User: The target is a DUF1844 domain-containing protein from Armatimonadota: MDKAAGEPKEPIDVHLLAAVMAEQLAGIAWCKLGLQPDPVTGKIEKDLDQAKTAIDLVAYLATVVDPKLDEDDRRRMNGLVRDLRLNYVEKRKEAGDGS

The starting binder is a nanobody, numbered sequentially along its chain: QVQLVESGGGLVQAGGSLRLSCTASGRTDSPNVFAWFRQAPGKEREFLATVTWGLGLTYYMDSVKGRFTISRDKGKNTVYLQMDSLKPEDTAVYYCTAIRLGIGSESYWGQGTQVTVSS

Folding the sequences together gives this model.
């Protein structure tokens, strides 16, 4: 429930919520790629299966928000998805090589 | 609890520019969207623009698109509204809001900063 009288008259926008969810999942994807500390444990640990799940969700949410994005925002979102995917491939290759 | 402090308002000639700032303190890890609203005397509060905290994705109402730019600086916990090509019709109190979208959505409002555009 909103706290203040005179709150905004706009209802919750599903596309805005999807954008927020994509940002949160991208943050977790970086953690599962071993590139950022886990927010709960503080440790840097890979879990590439979870990374892939998070990245796939970010990519799907990106398609949901795309109609609302201007060209600069679209480039930023597309770049994020691309960077996550490239890092996933690199980390998966490292794990397969026994690194 | 998030506290918001707006600044940068003032008197400006038509055609001029101002940059508003909104600095967040307290539980600044909770909000995920920031927005600017304005309220002119005798009118309802008007939504202007939003920015997502993570990626900085933006959305603008048609009335300000092309003239106003919302942005954020995560390092300073600050959101900006750059206002260019100001018109007397932009005269209003401008409010910053911080919003946590999700389970138990919450919103927080600043005190407002006056912008007056003289013809």
């Amino acid at each position: 429930m909103d706290k203040a009288a005179g709150e905004p008259k706009e209802p919750i926008d599903v596309h805005l919520l999807a954008a927020v969810m994509a940002e949160q999942l991208a943050g977790i994807a970086w953690c599962k790629l071993g590139l950022q500390p886990d927010p709960v444990t503080g440790k840097i640990e890979k879990d590439l299966d979870q990374a892939k799940t998070a990245i796939d969700l970010v990519a799907y949410l990106a398609t949901v928000v795309d109609p609302k994005l201007d060209e600069d925002d679209r480039r930023r979102m597309n770049g994020l998805v691309r960077d996550l995917r490239l890092n996933y491939v690199e980390k998966r290759k490292e794990a397969g090589d026994g690194s | 609890q998030v506290q918001l402090v707006e600044s940068g308002g003032g008197l400006v000639q038509a055609g001029g520019s101002l940059r508003l700032s909104c600095t967040a303190s307290g539980r600044t890890d909770s909000p995920n969207v920031f927005a600017w609203f304005r309220q002119a005397p005798g009118k309802e509060r008007e939504f202007l623009a939003t920015v997502t905290w993570g990626l900085g994705l933006t959305y603008y109402m048609d009335s300000v698109k092309g003239r106003f730019t919302i942005s954020r600086d995560k390092g300073k916990n600050t959101v900006y509204l750059q206002m260019d090509s100001l018109k007397p019709e932009d005269t209003a109190v401008y409010y910053c809001t911080a919003i946590r979208l999700g389970i138990g959505s919450e919103s927080y409002w600043g005190q407002g900063t006056q912008v007056t555009v003289s013809s």

Where does it sit?

Model: All structures and binding effects here are computed predictions, not laboratory measurements. The binder's CDR2 hydrogen-bonds to the target's Glu23 and Asp73 and rests against its Leu69, Met77 and Leu80. CDR1 and CDR3 cover the target's helical Leu16, Leu17 and Val20, while the framework meets its loop from Glu7 to Glu10.

User: What do Leu55Asn, Leu101Phe and Ile103Gly do to the binder?

Model: This variant is predicted to bind more weakly, and its placement is uncertain. Leu55 lay against the target's Met77 and Leu80, which may suit polar asparagine poorly, but the substitutions in CDR3 could also contribute. The starting design remains the running best.

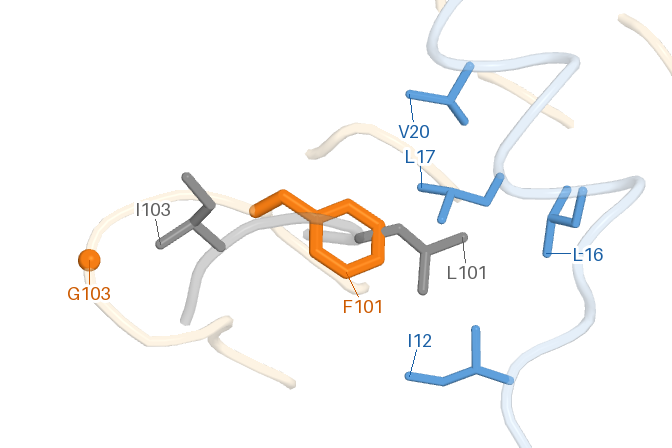
Leu101Phe and Ile103Gly laid onto the earlier pose near target Leu16 and Leu17, with old side chains gray, new ones orange and target residues blue. Here and below, any dashes link polar atoms that lie close in one sampled model; some don't hold up in repeat predictions, and the text doesn't count them.

User: What about Gly54Phe alone?

Model: It is predicted to bind more weakly and is dropped. This CDR2 glycine hydrogen-bonded to the target's Glu23 through its backbone. Without a reliable pose for the variant, the contacts cannot explain the loss.

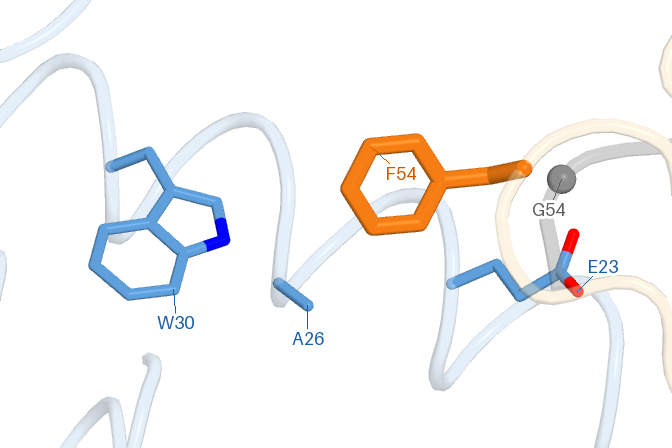
Gly54Phe beside target Glu23, Ala26 and Trp30.

User: And Gly54Glu with Leu101Ile and Gly102His?

Model: Weaker binding is predicted, with no dependable pose, so the running best stands. Glu54 might repel the target's Glu23, though the two CDR3 substitutions confound that reading.

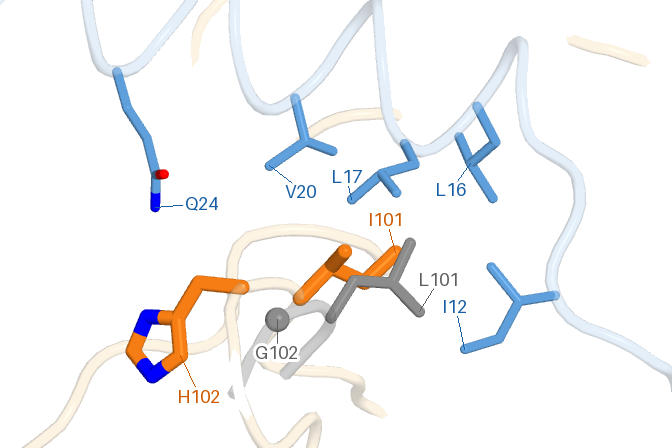
Leu101Ile and Gly102His near target Leu16, Leu17 and Gln24.

User: How do Gly54Ser, Gly56Leu, Ser105Glu and Tyr108Gln fare?

Model: The variant is predicted to bind more weakly and is set aside, its position unresolved. Replacing both glycines may strain the CDR2 turn beside the target's Glu23 and Arg76. Ser105 and Tyr108, in CDR3, had no consistent contact.

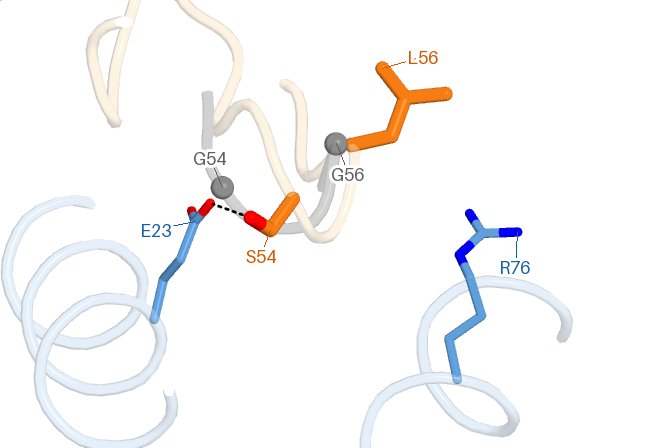
Gly56Leu and Gly54Ser by target Glu23 and Arg76.

User: Suppose CDR2 takes Gly54Pro, Leu55Ile, Leu57Ile and Thr58Val.

Model: That variant is expected to bind more weakly, lacks a convincing pose and is discarded. Proline has no backbone NH to offer the target's Glu23, and valine lacks the hydroxyl that bonded to its Asp73. Either might matter.

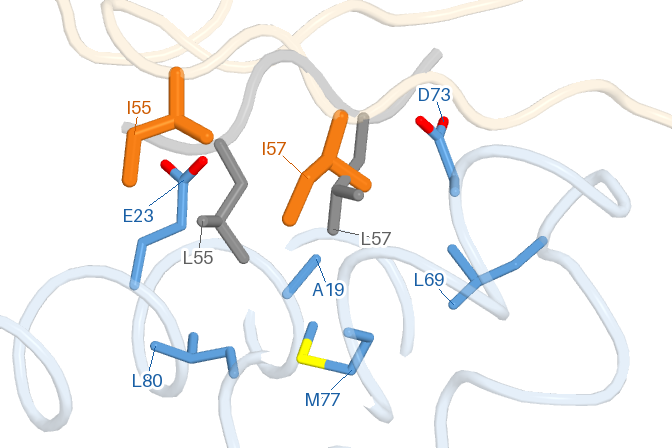
Leu55Ile and Leu57Ile among target Glu23, Leu69, Asp73 and Met77.

User: What does Leu55Met do?

Model: It is predicted to bind more tightly and becomes the running best. Met55 keeps leucine's contacts with the target's Glu23, Met77 and Leu80, and adds packing and a backbone hydrogen bond with its Arg76. The flexible, unbranched side chain probably fits this surface more easily.

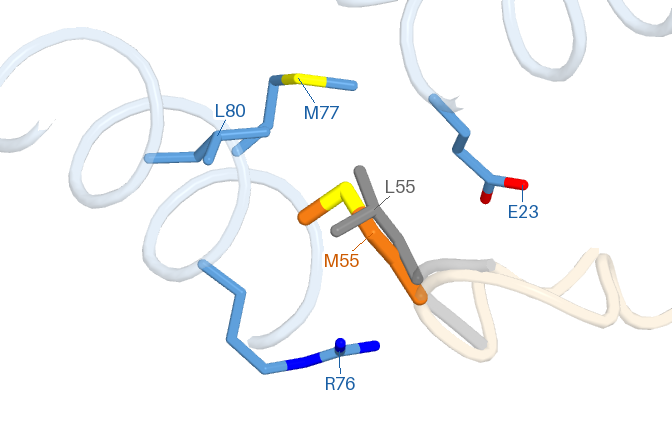
Leu55Met with target Glu23, Arg76, Met77 and Leu80.

User: What follows from Thr50Ser, Thr58Gly, Leu101Phe and Ser107Arg?

Model: The variant is predicted to bind more weakly, so none is kept. Glycine removes Thr58's side-chain bond to the target's Asp73, and phenylalanine may crowd its Leu16 and Leu17. With the pose uncertain, these are only possibilities.

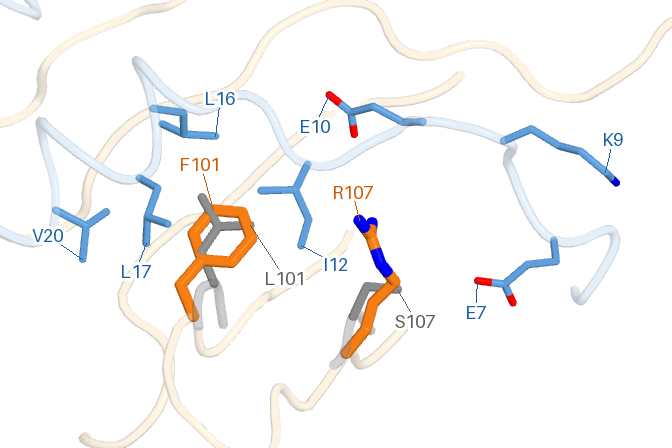
Leu101Phe and Ser107Arg near target Lys9, Leu16 and Leu17.

User: And Gly54Phe, Leu57Phe and Tyr59Phe together?

Model: This variant is predicted to bind more tightly and takes over as the running best. Tyr59 only grazed the target's Lys68, whereas Phe59 nestles among its Leu16, Ala19, Val65, Lys68 and Leu69. Shedding the hydroxyl plausibly lets the ring enter this largely nonpolar patch.

Phe57 lies against the target's Asp73, Arg76 and Met77, while Met55 gives up packing against the latter two. Phe54 keeps the backbone bond to the target's Glu23 and adds packing there. Gly54Phe lost on its own earlier, so its effect may depend on its neighbours, and no single substitution can take the credit.

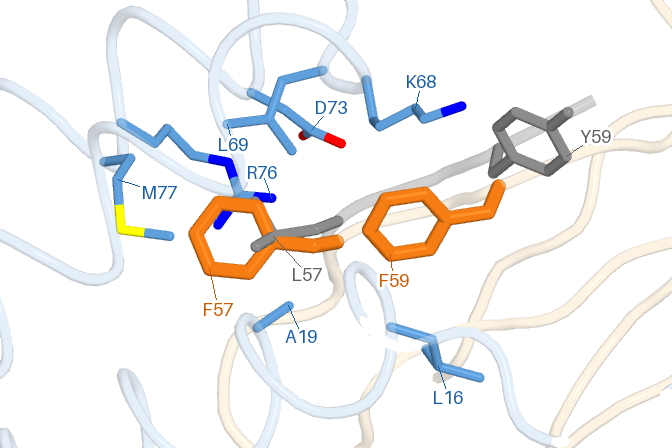
Leu57Phe and Tyr59Phe amid target Leu16, Ala19, Leu69 and Met77.

User: What happens with Phe57Met, Leu101Asn and Ser107Arg?

Model: Binding is predicted to be much weaker, with no trustworthy pose, and the running best holds. The variant removes the ring beside the target's Met77 and makes the contact with its Ile12, Leu16 and Leu17 polar, possibly weakening both hydrophobic patches.

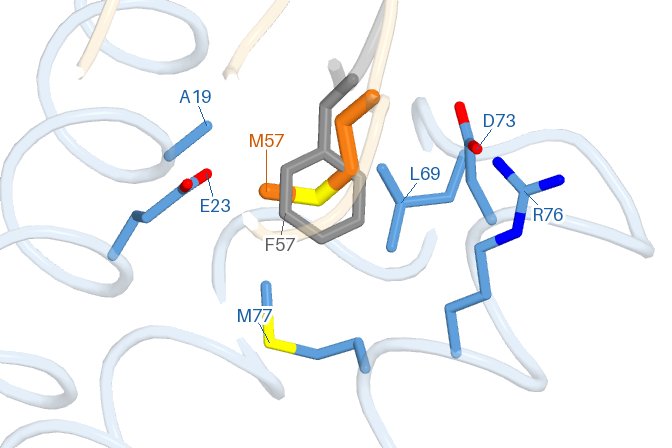
Phe57Met near target Asp73, Arg76 and Met77.

User: How about Thr52Ile, Phe57His and Ser107Ala?

Model: This one is predicted to bind far more weakly and is dropped. Isoleucine cannot reproduce Thr52's side-chain hydrogen bond to the target's Glu23, and histidine is more polar than the ring it replaces. No clear pose emerges to separate these effects.

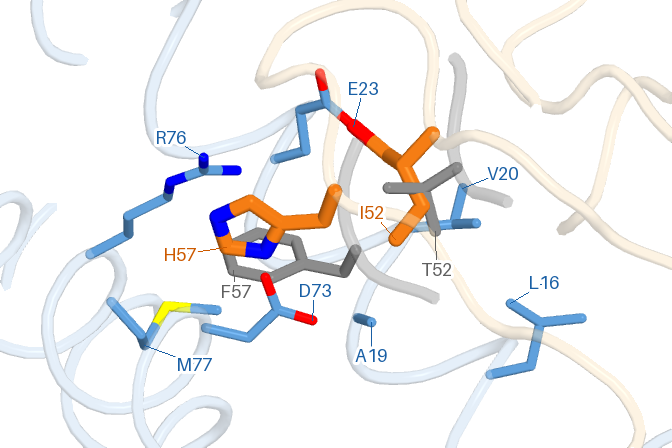
Phe57His and Thr52Ile near target Glu23, Asp73 and Met77.

User: And Thr50Val, Thr52Lys and Ser107Leu?

Model: Much weaker binding is predicted, and the variant, which cannot be placed reliably, is rejected. Thr50 touched the target's Leu16, and Thr52 bonded to its Glu23. Lysine complements that glutamate's charge but may be too long for the space.

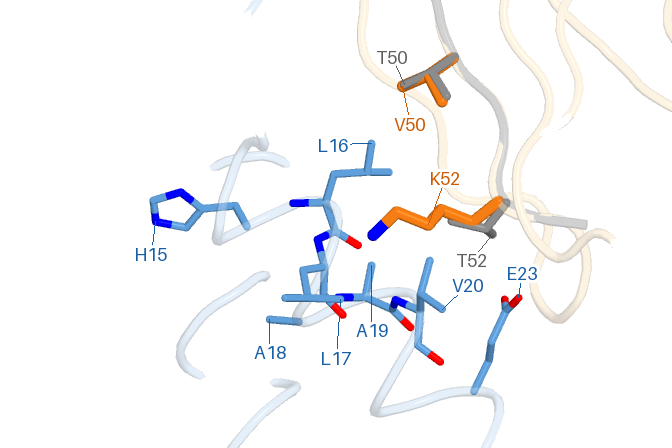
Thr52Lys and Thr50Val laid onto the earlier pose near target Leu16, Val20 and Glu23.

User: What does Thr58Arg do?

Model: The variant is predicted to bind more tightly, making it the running best. Arg58 retains the backbone bond to the target's Asp73 and adds a salt bridge to it. That attraction apparently outweighs the nearby positive charge of the target's Arg76 and a lost contact between the binder's Phe47 and the target's Glu10.

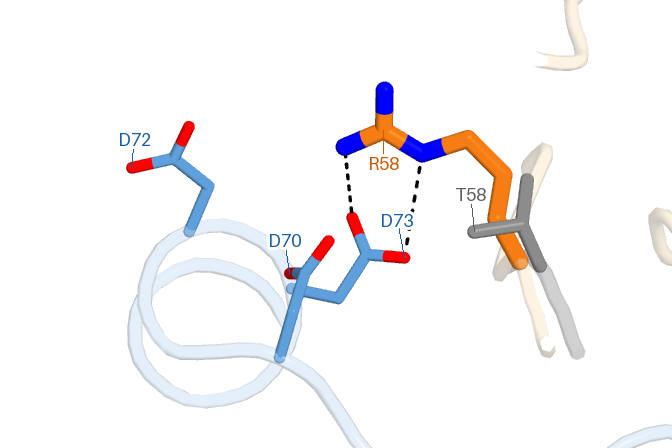
Thr58Arg beside target Asp70, Asp72 and Asp73.

User: What about Thr52Pro?

Model: It is predicted to bind far more weakly and is not kept. The pose is uncertain, but proline removes the hydroxyl that bonded to the target's Glu23 and may distort CDR2. Every replacement of Thr52 so far has fared badly, suggesting that a small hydrogen-bond donor suits this spot.

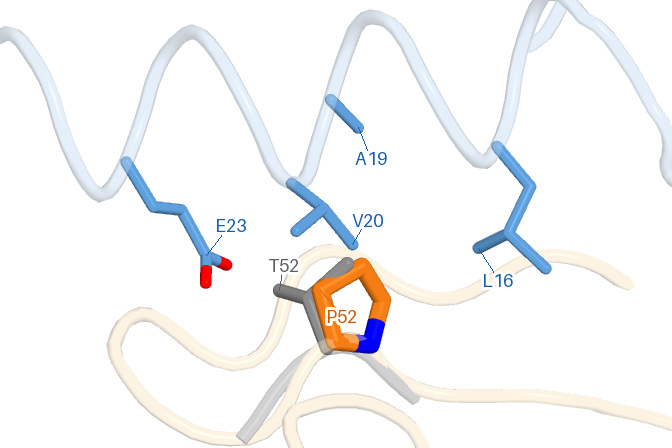
Thr52Pro near target Ala19, Val20 and Glu23.

User: How do Asp29Phe, Pro31Ile, Asn32Gln and Ile99Arg fare?

Model: Together they are predicted to bind more tightly, giving a new running best. In CDR3, Arg99 hydrogen-bonds to the backbone of the target's Glu10, where isoleucine had no lasting contact, although Leu101 loses touch with the target's Ile12. In CDR1, Gln32 meets the target's Val20 as asparagine did, and positions 29 and 31 still make no stable contact. Arginine's reach is a plausible but untested explanation.

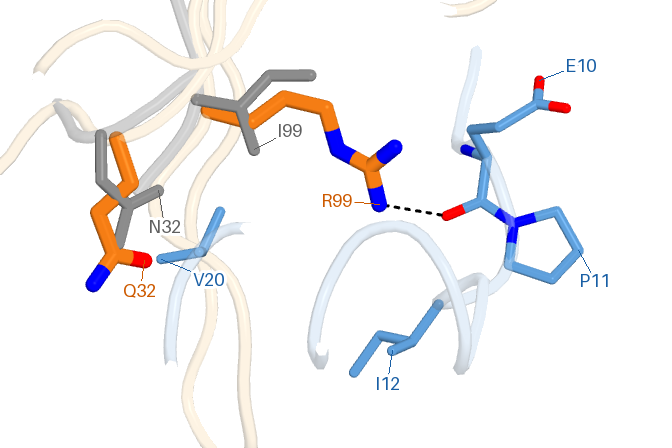
Asn32Gln and Ile99Arg with target Glu10, Ile12 and Val20.

User: And Val33Gly?

Model: Binding is predicted to be far weaker, so valine stays. This CDR1 side chain rested on the target's Leu16, which glycine cannot reach. The binder's Leu101 also loses that leucine, and its Phe54 and Phe57 lose the target's Gly27 and Leu69, respectively. Val33 seems to support the wider interface.

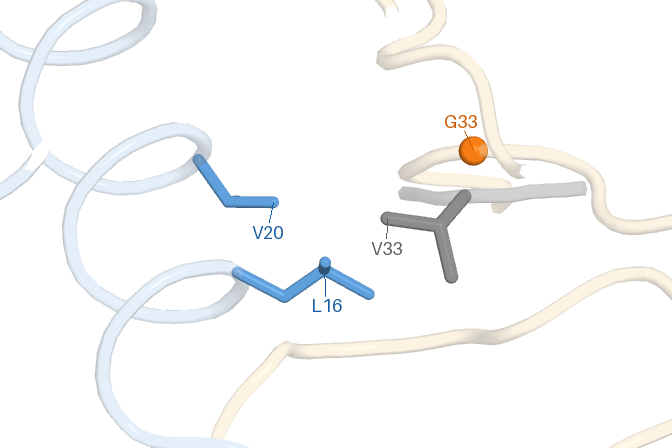
Val33Gly by target Leu16 and Val20.

User: What does Gly56Thr do?

Model: It is predicted to bind more weakly, so glycine is retained. The backbone bond to the target's Arg76 survives, but the binder's Phe54 slips off the target's Gly27. A branched residue may bend this turn unfavorably, though the contacts explain little.

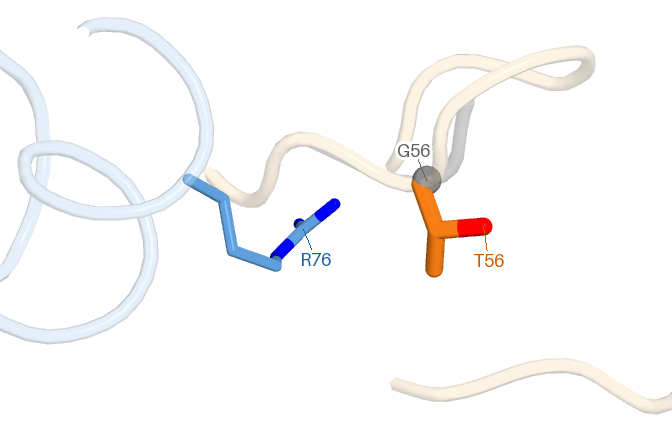
Gly56Thr next to target Arg76.

User: What about Phe59Lys?

Model: The variant is predicted to bind much more weakly and is discarded. Lys59 gains a salt bridge with the target's Asp13 but abandons the patch around its Leu16, Ala19, Val65 and Leu69, and framework contacts shift. One charge pair seems a poor trade for that hydrophobic packing.

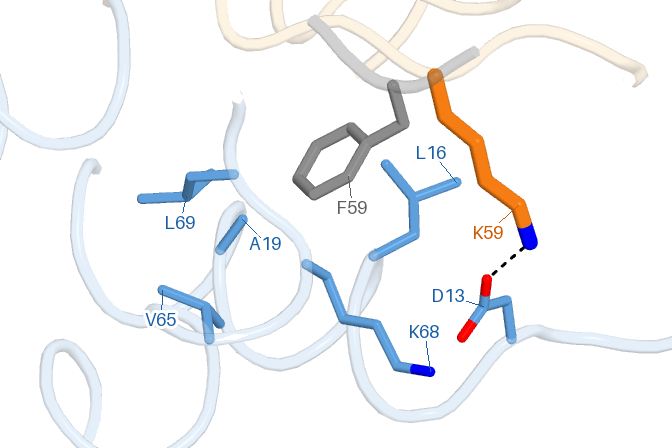
Phe59Lys with target Asp13, Leu16, Ala19, Val65 and Leu69.

User: And Leu101Gln?

Model: Weaker binding is predicted, leaving the running best unchanged. Leucine covered the target's Leu16 and Leu17, whereas glutamine makes no persistent contact, probably because its polar amide suits those side chains poorly.

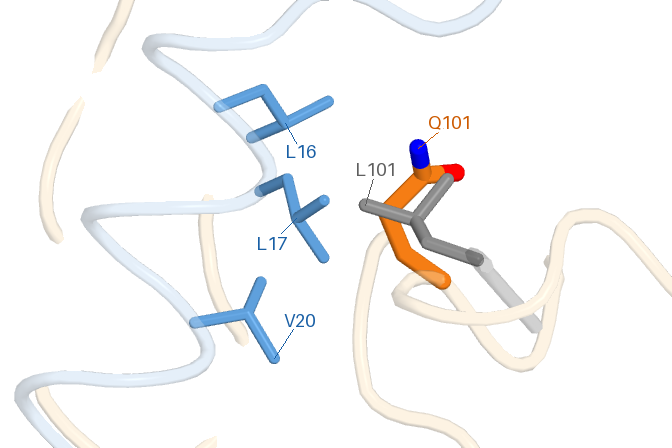
Leu101Gln near target Leu16, Leu17 and Val20.

User: Which design is best overall?

Model: The one carrying Asp29Phe, Pro31Ile, Asn32Gln, Gly54Phe, Leu55Met, Leu57Phe, Thr58Arg, Tyr59Phe and Ile99Arg. Its interface is confidently modelled, and it is predicted to bind far more tightly than the start: QVQLVESGGGLVQAGGSLRLSCTASGRTFSIQVFAWFRQAPGKEREFLATVTWFMGFRFYMDSVKGRFTISRDKGKNTVYLQMDSLKPEDTAVYYCTARRLGIGSESYWGQGTQVTVSS

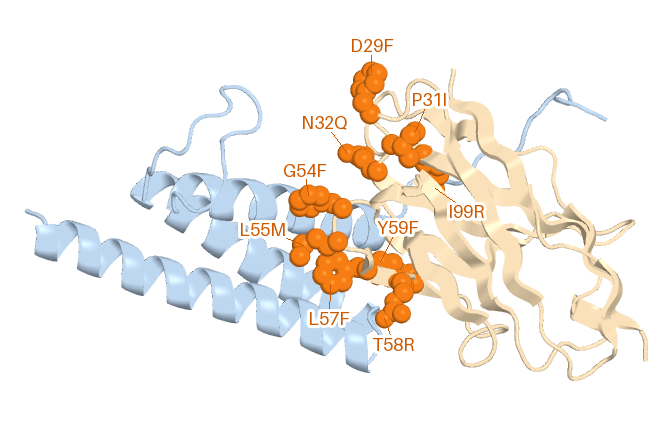
The final complex, with the target pale blue, the binder pale orange and side chains that differ from the start as orange spheres.

User: What does this target want from a binder?

Model: The predictions favor hydrophobic cover around the target's Leu16, supplied by the binder's Val33, Phe59 and Leu101. In CDR2, they favor small, polar Thr52 bonding to the target's Glu23, flexible Met55 against its Leu80, glycine at 56, and Arg58, which in the final model pairs with its Asp70 and Asp73. Phe54, Phe57 and Arg99 also feature, though they helped only as parts of combinations.

The predictions argue against removing the side chain at binder position 33, putting lysine at 59 or glutamine at 101, and replacing Thr52 or Gly56. Added charge looks useful where it preserves existing contacts, and costly where it displaces hydrophobic packing.